# Side-chain changes in a minibinder to an AlpA family regulator

The target is an AlpA family transcriptional regulator from Nitrosomonas, or possibly one domain of it. The site takes in its amino-terminal segment, a short internal loop and the neighbouring helices.

Target sequence: MTIDISSTGFSREKVILQIIPISHSTLWNHVKNGKFPKPIKLSENVTAWRNADILEWMDKKVGGAQ

Starting minibinder, 94 residues: DKLEEIIKRAAEKIVEKMKKNGFKLLSYKIKKVEFEDDDGEVYAYLVKLEFVSKDGKKRLKAIIWVAKDKKGGYRVILISNGEDEPKFSKILNQ

Backbone model:
């Protein structure tokens, strides 16, 4: 399966959980503890992550940094 | 490790396709990533691939992510940065 992530785009939680094999509660715990990028509000009812932040986080994981 | 075998096979296929499309492999990095989840530890394998065109003018990057599906299968996800145009996925579909 291919997920194209433009660095100028955004991804919502559902996409994040498709990639990372963790629970919703674990994802948000990682956000609170600084282990995953913080999301932004695109609107009052829409929260998403900048794709650039997701890609940078993945680069750090592959590079051995937490 | 079955996930490691799966991601290595997926990466090999991608590298072969990219070479046929005029790209040279610059970097291949593989990492096991572990997470603490509510029911114990879970993990995934990541591979970062970097390519350059034969004329040196284009660079493409992709990350392959392999993890166990919660239903017992495996998910293999290719993640590409669209800002490295041409689109990585478009090359792979040729």
């Amino acid at each position: 399966m291919t997920i194209d992530i433009s660095s100028t785009g955004f991804s919502r939680e559902k996409v994040i959980l498709q990639i990372i094999p963790i629970s919703h509660s674990t994802l948000w715990n990682h956000v609170k503890n600084g282990k995953f990028p913080k999301p932004i509000k695109l609107s009052e009812n829409v929260t998403a992550w900048r794709n650039a932040d997701i890609l940078e986080w993945m680069d750090k994981k592959v590079g051995g940094a937490q | 490790d079955k996930l490691e075998e799966i991601i290595k096979r997926a990466a090999e296929k991608i590298v072969e396709k990219m070479k046929k499309n005029g790209f040279k492999l610059l970097s291949y990095k593989i990492k096991k990533v572990e997470f603490e989840d509510d029911d114990g530890e879970v993990y995934a394998y990541l591979v970062k691939l970097e390519f350059v065109s034969k004329d040196g003018k284009k660079r493409l990057k992709a990350i392959i992510w392999v993890a166990k599906d919660k239903k017992g299968g495996y998910r293999v996800i290719l993640i590409s940065n669209g800002e490295d145009e041409p689109k990585f996925s478009k090359i792979l579909n040729q």

The starting binder lays its fourth strand along the target's amino terminus, while its other strands face the target's Ile19 to Thr26 and Trp57 to Val62. All structures and binding effects here are computed, and only experiment could confirm them. Each design is made from, and compared with, the best so far, called the template. Changes always refer to the binder.

1. After K31E+I77L+L78T, the binder is predicted to bind more loosely. In the template, Lys31 rests against the target's Val62, Ile77 against its Met1, Ile3 and Ile19, and Leu78 pairs with its amino-terminal backbone. The variant cannot be placed reliably on the target, so there are no new contacts to explain the loss. The template is retained.

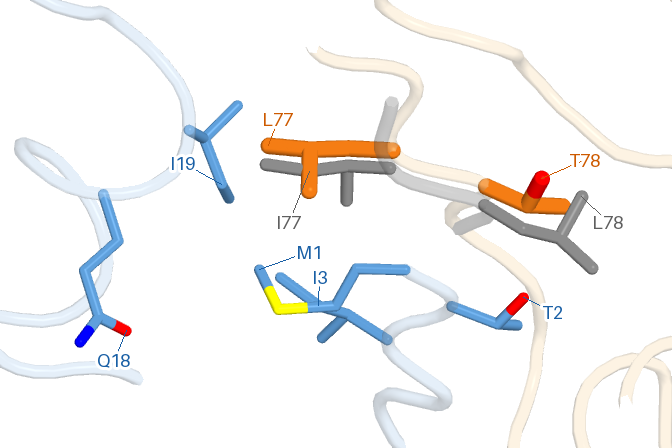
I77L and L78T near the target's Met1, Thr2, Ile3 and Ile19, with old side chains gray, new ones orange and target residues blue. The close-ups each come from a single predicted structure, whose polar contacts are dashed; only those that persist from model to model count as bonds in the text.

2. Predicted affinity for the E83S variant stays about the same. The binder's Glu83 hydrogen-bonds to the target's Ser6 and Thr8, whereas the shorter serine holds no lasting contact. Those bonds may be worth little, since water competes for polar groups, or a new salt bridge from binder Lys61 to target Asp59 may compensate. The change is not kept.

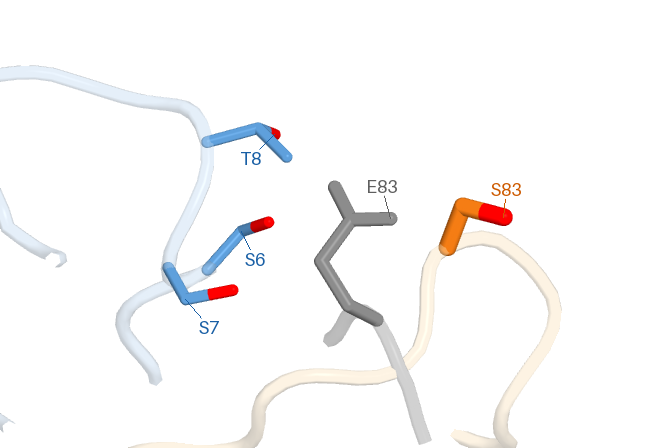
E83S beside the target's Ser6, Ser7 and Thr8.

3. The computed outcome for L78V+E83F, relative to the template, is essentially neutral. Backbone pairing at position 78 moves from the target's Met1 and Ile3 to its Ile3 and Ile5, and Phe83 leans on target Asp4 and Ser6 without the glutamate's hydrogen bonds. Position 83 again appears tolerant. Neither change is adopted.

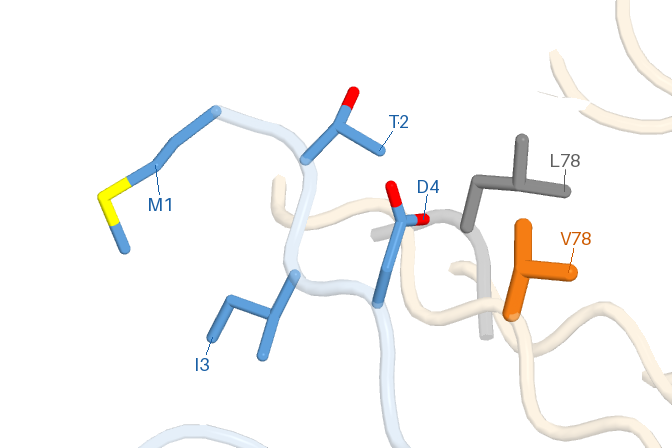
L78V with the target's Met1, Thr2, Ile3 and Asp4.

4. With the template as the baseline, I77L+N81Q+S89D lowers predicted affinity. Leu77 keeps the target's Ile3 and Ile19 but loses Met1, while Gln81 reaches target Leu55. Asp89 replaces a hydrogen bond to target Asp4 with a nearby negative charge. Repulsion and poorer packing are both plausible causes, and the set is discarded.

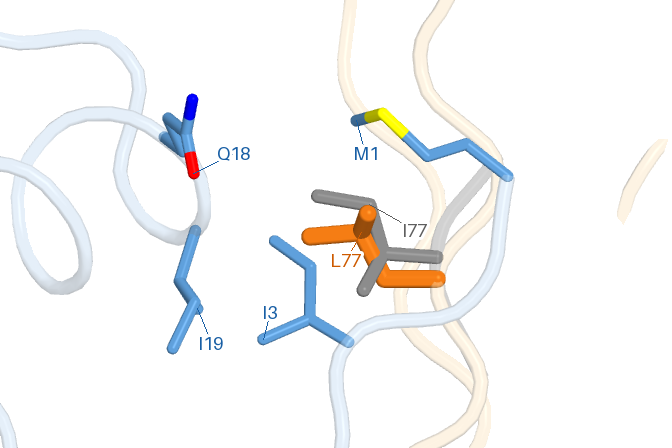
I77L among the target's Met1, Ile3, Gln18 and Ile19.

5. After G82P, the binder is expected to bind more tightly. Gly82, in the binder's second helix, makes a backbone hydrogen bond with the target's Ile5; proline instead sets its ring against target Asp4, Ile5 and Ser6. The added packing, perhaps with a stiffer backbone, seems to outweigh the loss of that bond and of the one from binder Ser89 to Asp4. This design becomes the template.

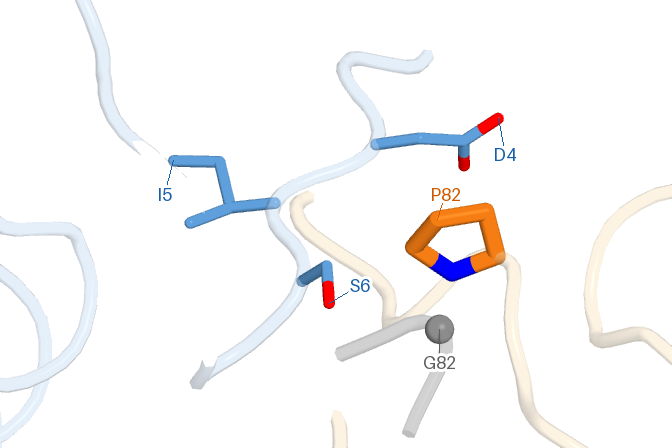
G82P by the target's Asp4, Ile5 and Ser6, with the old binder overlaid on the new pose.

6. Predicted affinity for the F35I+I77E+L78A variant falls sharply. Phe35, on the first strand, spans the target's Ile20, Ile22 and Trp57, but isoleucine reaches only Ile22. Glu77 brings a charge to target Ile19 and gives up Met1 and Ile3, Ala78 loses its backbone pairing, and the binder shifts position. Disturbing two hydrophobic patches at once probably accounts for the fall. The template stands.

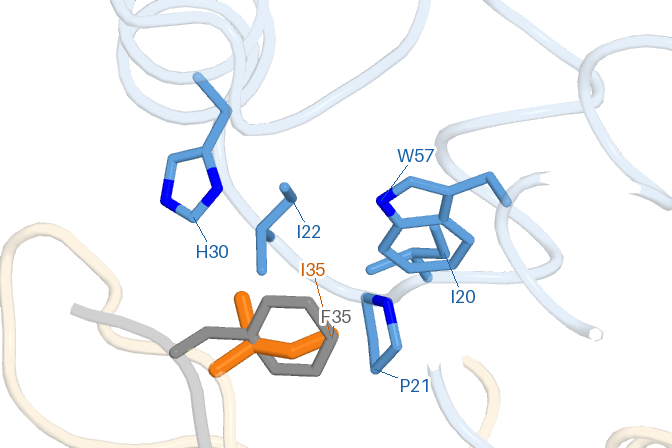
F35I facing the target's Ile20, Pro21, Ile22 and Trp57.

7. Against the template, the modelled outcome for L46V+W65V+R75N is a loss. Trp65, on the third strand, covers the target's Ile19, Ile20, Trp57 and Met58, whereas valine only grazes Ile19. Asn75 lacks the arginine's hydrogen bonds to the target backbone at Leu17 and Gln18, though Val46 settles against target Val62. Removal of the large ring is the likeliest cause, but it is not isolated. The design is set aside.

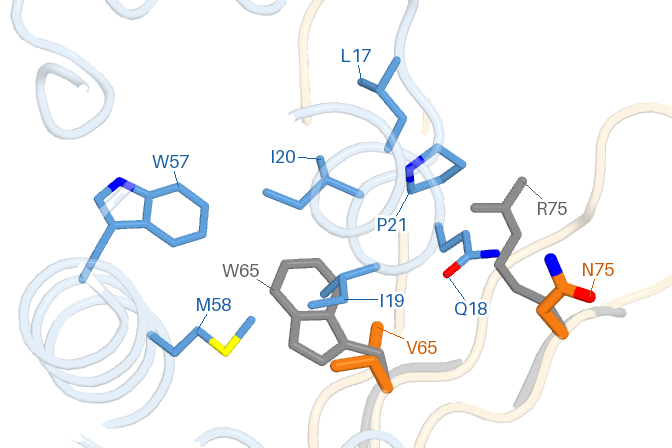
W65V and R75N near the target's Leu17 to Pro21, Trp57 and Met58.

8. Relative to the template, R75N+I79M+S80A greatly raises predicted affinity. The binder shifts, and Asn75 now touches the target's Ile3 and hydrogen-bonds to its Gln18 backbone. Met79 keeps target Ile5 but exchanges Ile19 and Met58 for Ser7, Asn51 and Leu55, a reach that suits a long, flexible side chain. Ala80 trades bonds to target Ile3, Asp4 and Ile5 for a backbone bond to Ser7. The strand apparently finds a better seat, although no single change can be credited. All three enter the template.

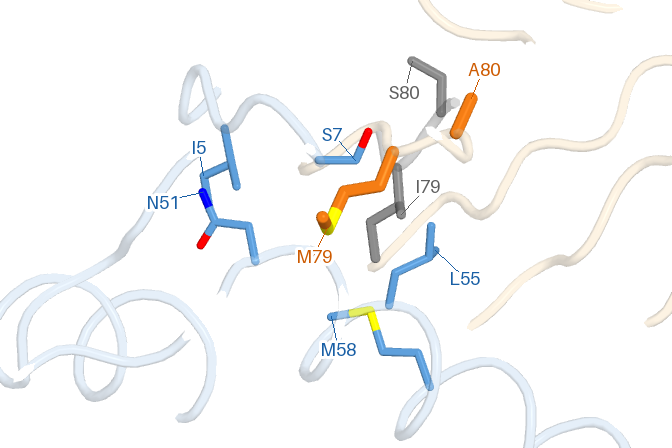
I79M and S80A with the target's Ile5, Ser7, Asn51, Leu55 and Met58, the old binder being overlaid on the new pose.

9. After K29Y+I77R, the binder is predicted to bind much more loosely. Tyr29 preserves the lysine's contact with the target's Val62 and adds a hydrogen bond to its backbone. Arg77 leaves target Ile3 and Ile5, lying along Val15 and Ile19 and forming a salt bridge with Asp4. The new polar bonds seem a poor exchange for hydrophobic packing, and neither change is kept.

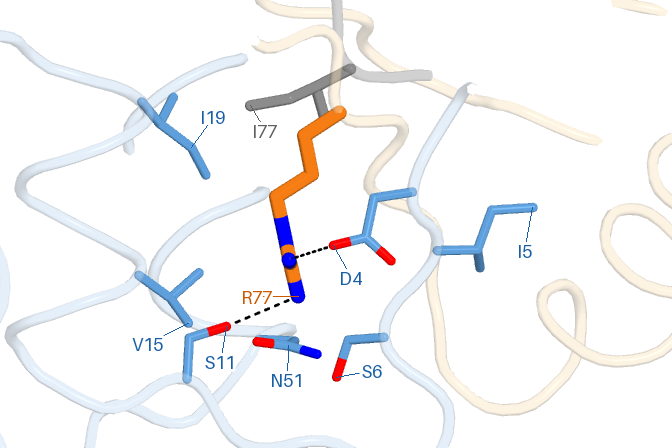
I77R near the target's Asp4, Ile5, Val15 and Ile19.

10. Predicted affinity for the E36D+A67I variant drops steeply. Position 36 hardly meets the target with either acid. Ala67 sits against the target's Pro21, and isoleucine extends to Ile19 as well, while binder Phe35 loses target Ile22. Crowding by the larger, branched side chain is possible, but the contacts do not clearly explain so large a drop. The template is unchanged.

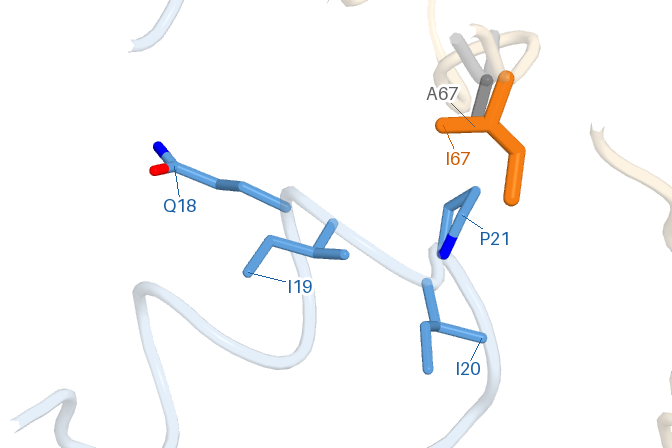
A67I against the target's Gln18, Ile19, Ile20 and Pro21.

11. The predicted result of I77L+A80S+E85Q, compared with the template, is a loss. Leu77 retains the target's Ile3, Ile5 and Ile19 and adds Met58, and Ser80 still bonds to target Ser7. Gln85 leaves the glutamate's hydrogen bonds with Ser7 for the backbone of target Ile5 and Ser6, and binder Met79 and Pro82 also lose Ser7. A looser hold on that serine may matter, as may leucine's different shape. The changes are dropped.

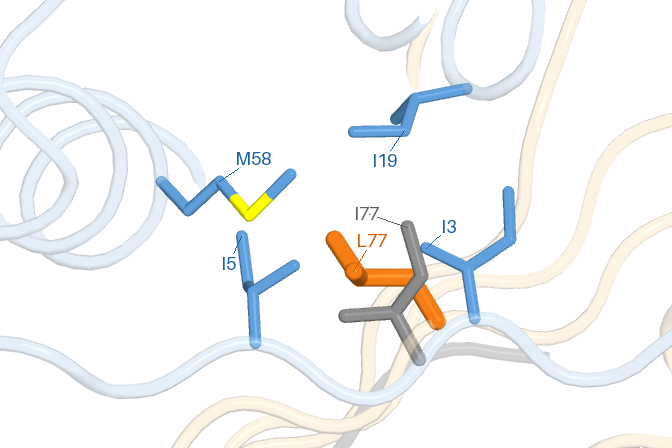
I77L with the target's Ile3, Ile5, Ile19 and Met58.

12. Measured against the template, I77A greatly lowers computed affinity. Isoleucine lies among the target's Ile3, Ile5 and Ile19, whereas alanine scarcely reaches Ile3; binder Met79 and Ala80 also lose target Ser7. Because the change is made alone, the loss traces to position 77, which probably anchors the strand by filling this hydrophobic cluster. Ile77 stays.

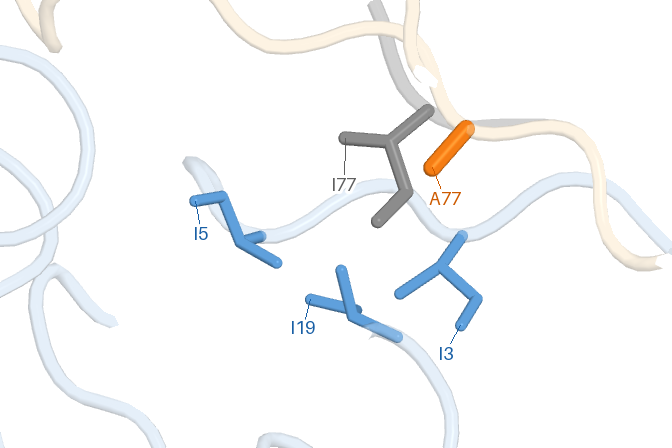
I77A amid the target's Ile3, Ile5 and Ile19.

13. After F35E+P82M, the binder is expected to bind far more weakly. Glu35 abandons the target's Ile20, Ile22 and Trp57 for a hydrogen bond to its His30 and a salt bridge with its Lys61. Met82 has no stable partner, where proline touches target Ser7 and Thr8. Both changes remove a ring from the interface, and the polar bonds apparently cannot compensate. Neither is carried forward.

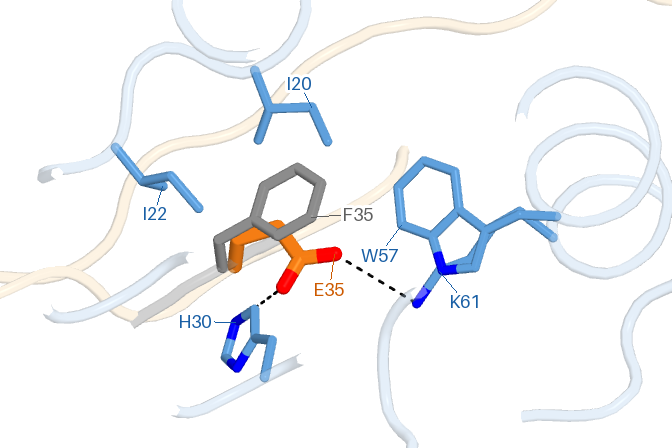
F35E near the target's Ile20, Ile22, His30, Trp57 and Lys61.

14. Predicted affinity for the V33I variant holds roughly steady. Both side chains rest against the target's Lys61, so the extra carbon finds no new partner, and binder Lys29 loses touch with target Val62. Either branched residue seems adequate here, and the template keeps valine.

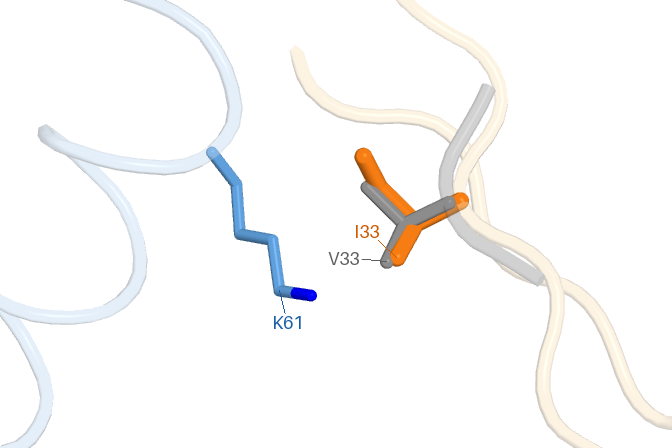
V33I beside the target's Lys61.

15. With the template as the reference, the modelled outcome for V33E+N75Q+A80D is a large loss. Glu33 gains a salt bridge with the target's Lys61. However, the longer Gln75 forfeits the contact with target Ile3 and the bond to the Gln18 backbone, and Asp80 loses the bond to target Ser7. Loosening the fourth strand at two points plausibly outweighs the new charge pair. The design is not taken further.

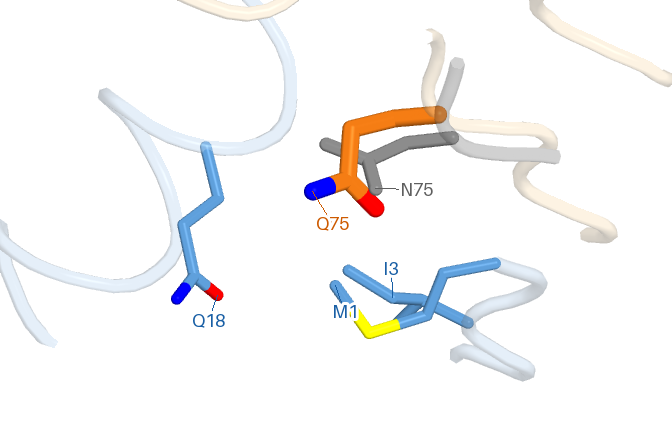
N75Q near the target's Met1, Ile3 and Gln18.

16. With the template as the baseline, L46V+L78I raises predicted affinity. Val46, on the second strand, keeps the target's Val62 but releases Met58, and nearby binder Lys48 gains packing against target Asp59. Position 78 only brushes target Ile5 before and after. The contacts explain little, although valine and isoleucine both favor strands and may steady the sheet. L46V also appears in design 7, where other changes could mask a benefit. This pair joins the template.

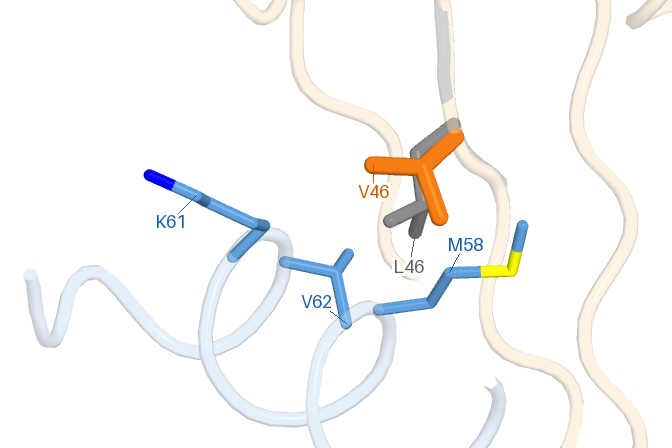
L46V facing the target's Met58, Lys61 and Val62.

17. After N75W+P82D, the binder is predicted to bind much less tightly. Trp75 spreads over the target's Met1, Ile3 and Gln18 but lacks the asparagine's backbone-directed hydrogen bond. Asp82 makes only glancing contact with target Ser7, from which binder Met79 also withdraws. As in design 13, losing the proline may contribute, but its share cannot be separated. The template is retained.

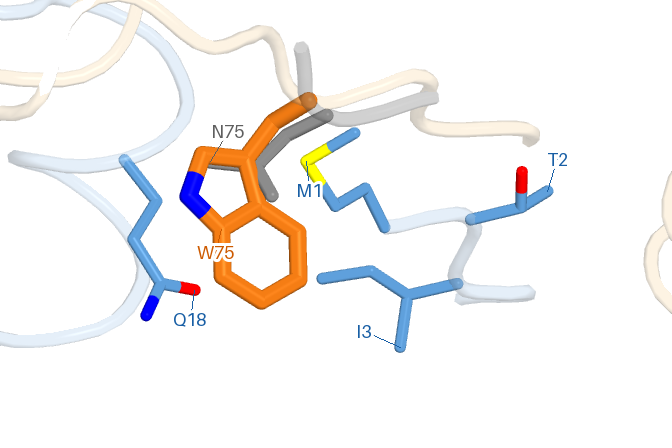
N75W with the target's Met1, Thr2, Ile3 and Gln18.

18. Predicted affinity for the I77R variant declines sharply. Arginine touches the target's Asp4 and Ile19 and hydrogen-bonds to Gln18, but leaves Ile3 and Ile5, and binder Tyr74 and Val76 lose their backbone pairing with target Met1. A long, charged side chain seems unable to hold this cluster, which could also account for design 9. The change is not kept.

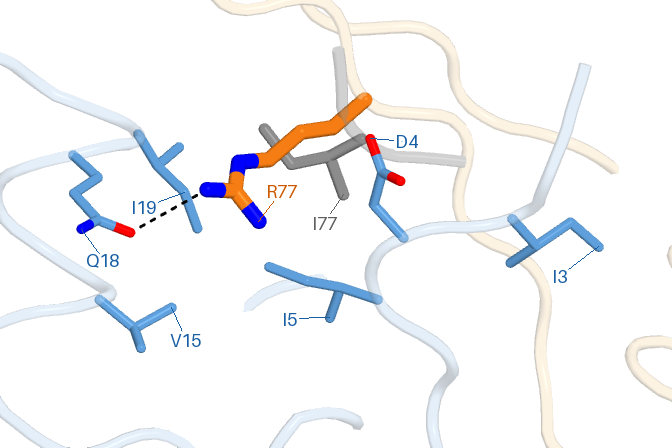
I77R among the target's Ile3, Asp4, Ile5, Gln18 and Ile19.

19. The computed outcome for D38E, compared with the template, is little different. Asp38, in a binder loop, hydrogen-bonds to the target's Ser23 and Thr26, while the longer glutamate only skims them. These bonds appear dispensable, perhaps because neighbouring binder Asp37 engages the same residues. The template keeps aspartate.

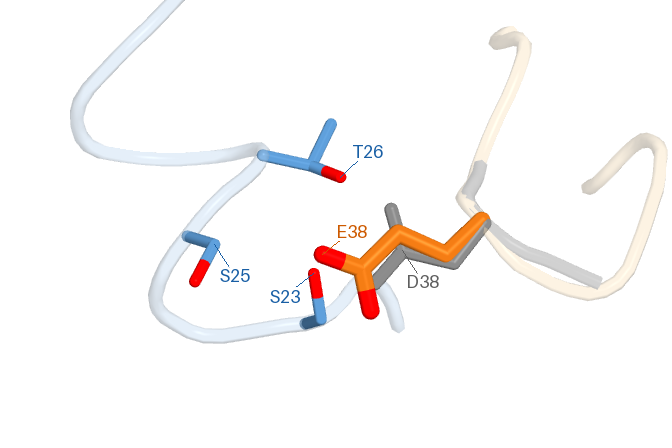
D38E by the target's Ser23, Ser25 and Thr26.

The best design overall is design 16, which carries L46V+R75N+L78I+I79M+S80A+G82P. Its modelled interface is confident, and it is predicted to bind far more tightly than the starting binder.

Final sequence: DKLEEIIKRAAEKIVEKMKKNGFKLLSYKIKKVEFEDDDGEVYAYVVKLEFVSKDGKKRLKAIIWVAKDKKGGYNVIIMANPEDEPKFSKILNQ

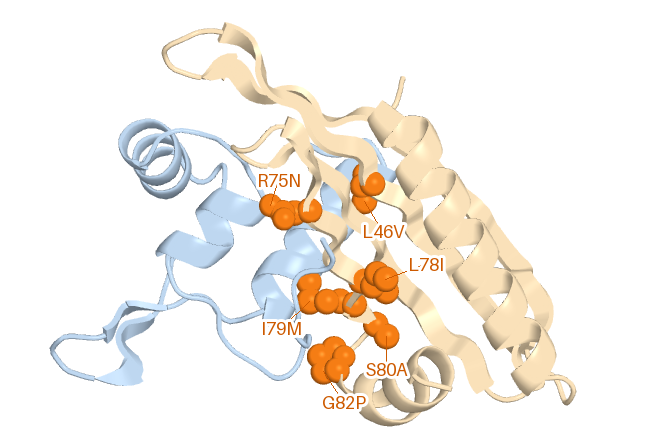
The final complex, with the target pale blue, the binder pale orange and side chains that differ from the start shown as orange spheres.

The predictions favor a binder that pairs a strand with the target's amino terminus and covers its hydrophobic patches. The clearest requirement is isoleucine at binder position 77, set among target Ile3, Ile5 and Ile19. Alanine or arginine alone is very costly, and every design with leucine or glutamate there also fares worse. Proline at 82 helps on its own. Asn75, Met79 and Ala80 are favored as a group, reaching the target's Gln18 backbone, Leu55 and Ser7, and the branched Val46 and Ile78 are favored as a pair.

Evidence from combined changes also supports aromatic rings at binder positions 35 and 65, over the target's surface from Ile19 to Trp57, and a small residue at 67 against target Pro21. Positions 33, 38 and 83 tolerate some substitution without predicted gain. The models argue against shrinking the hydrophobic anchors or trading them for salt bridges and hydrogen bonds and, more tentatively, against placing an acid beside the target's Asp4.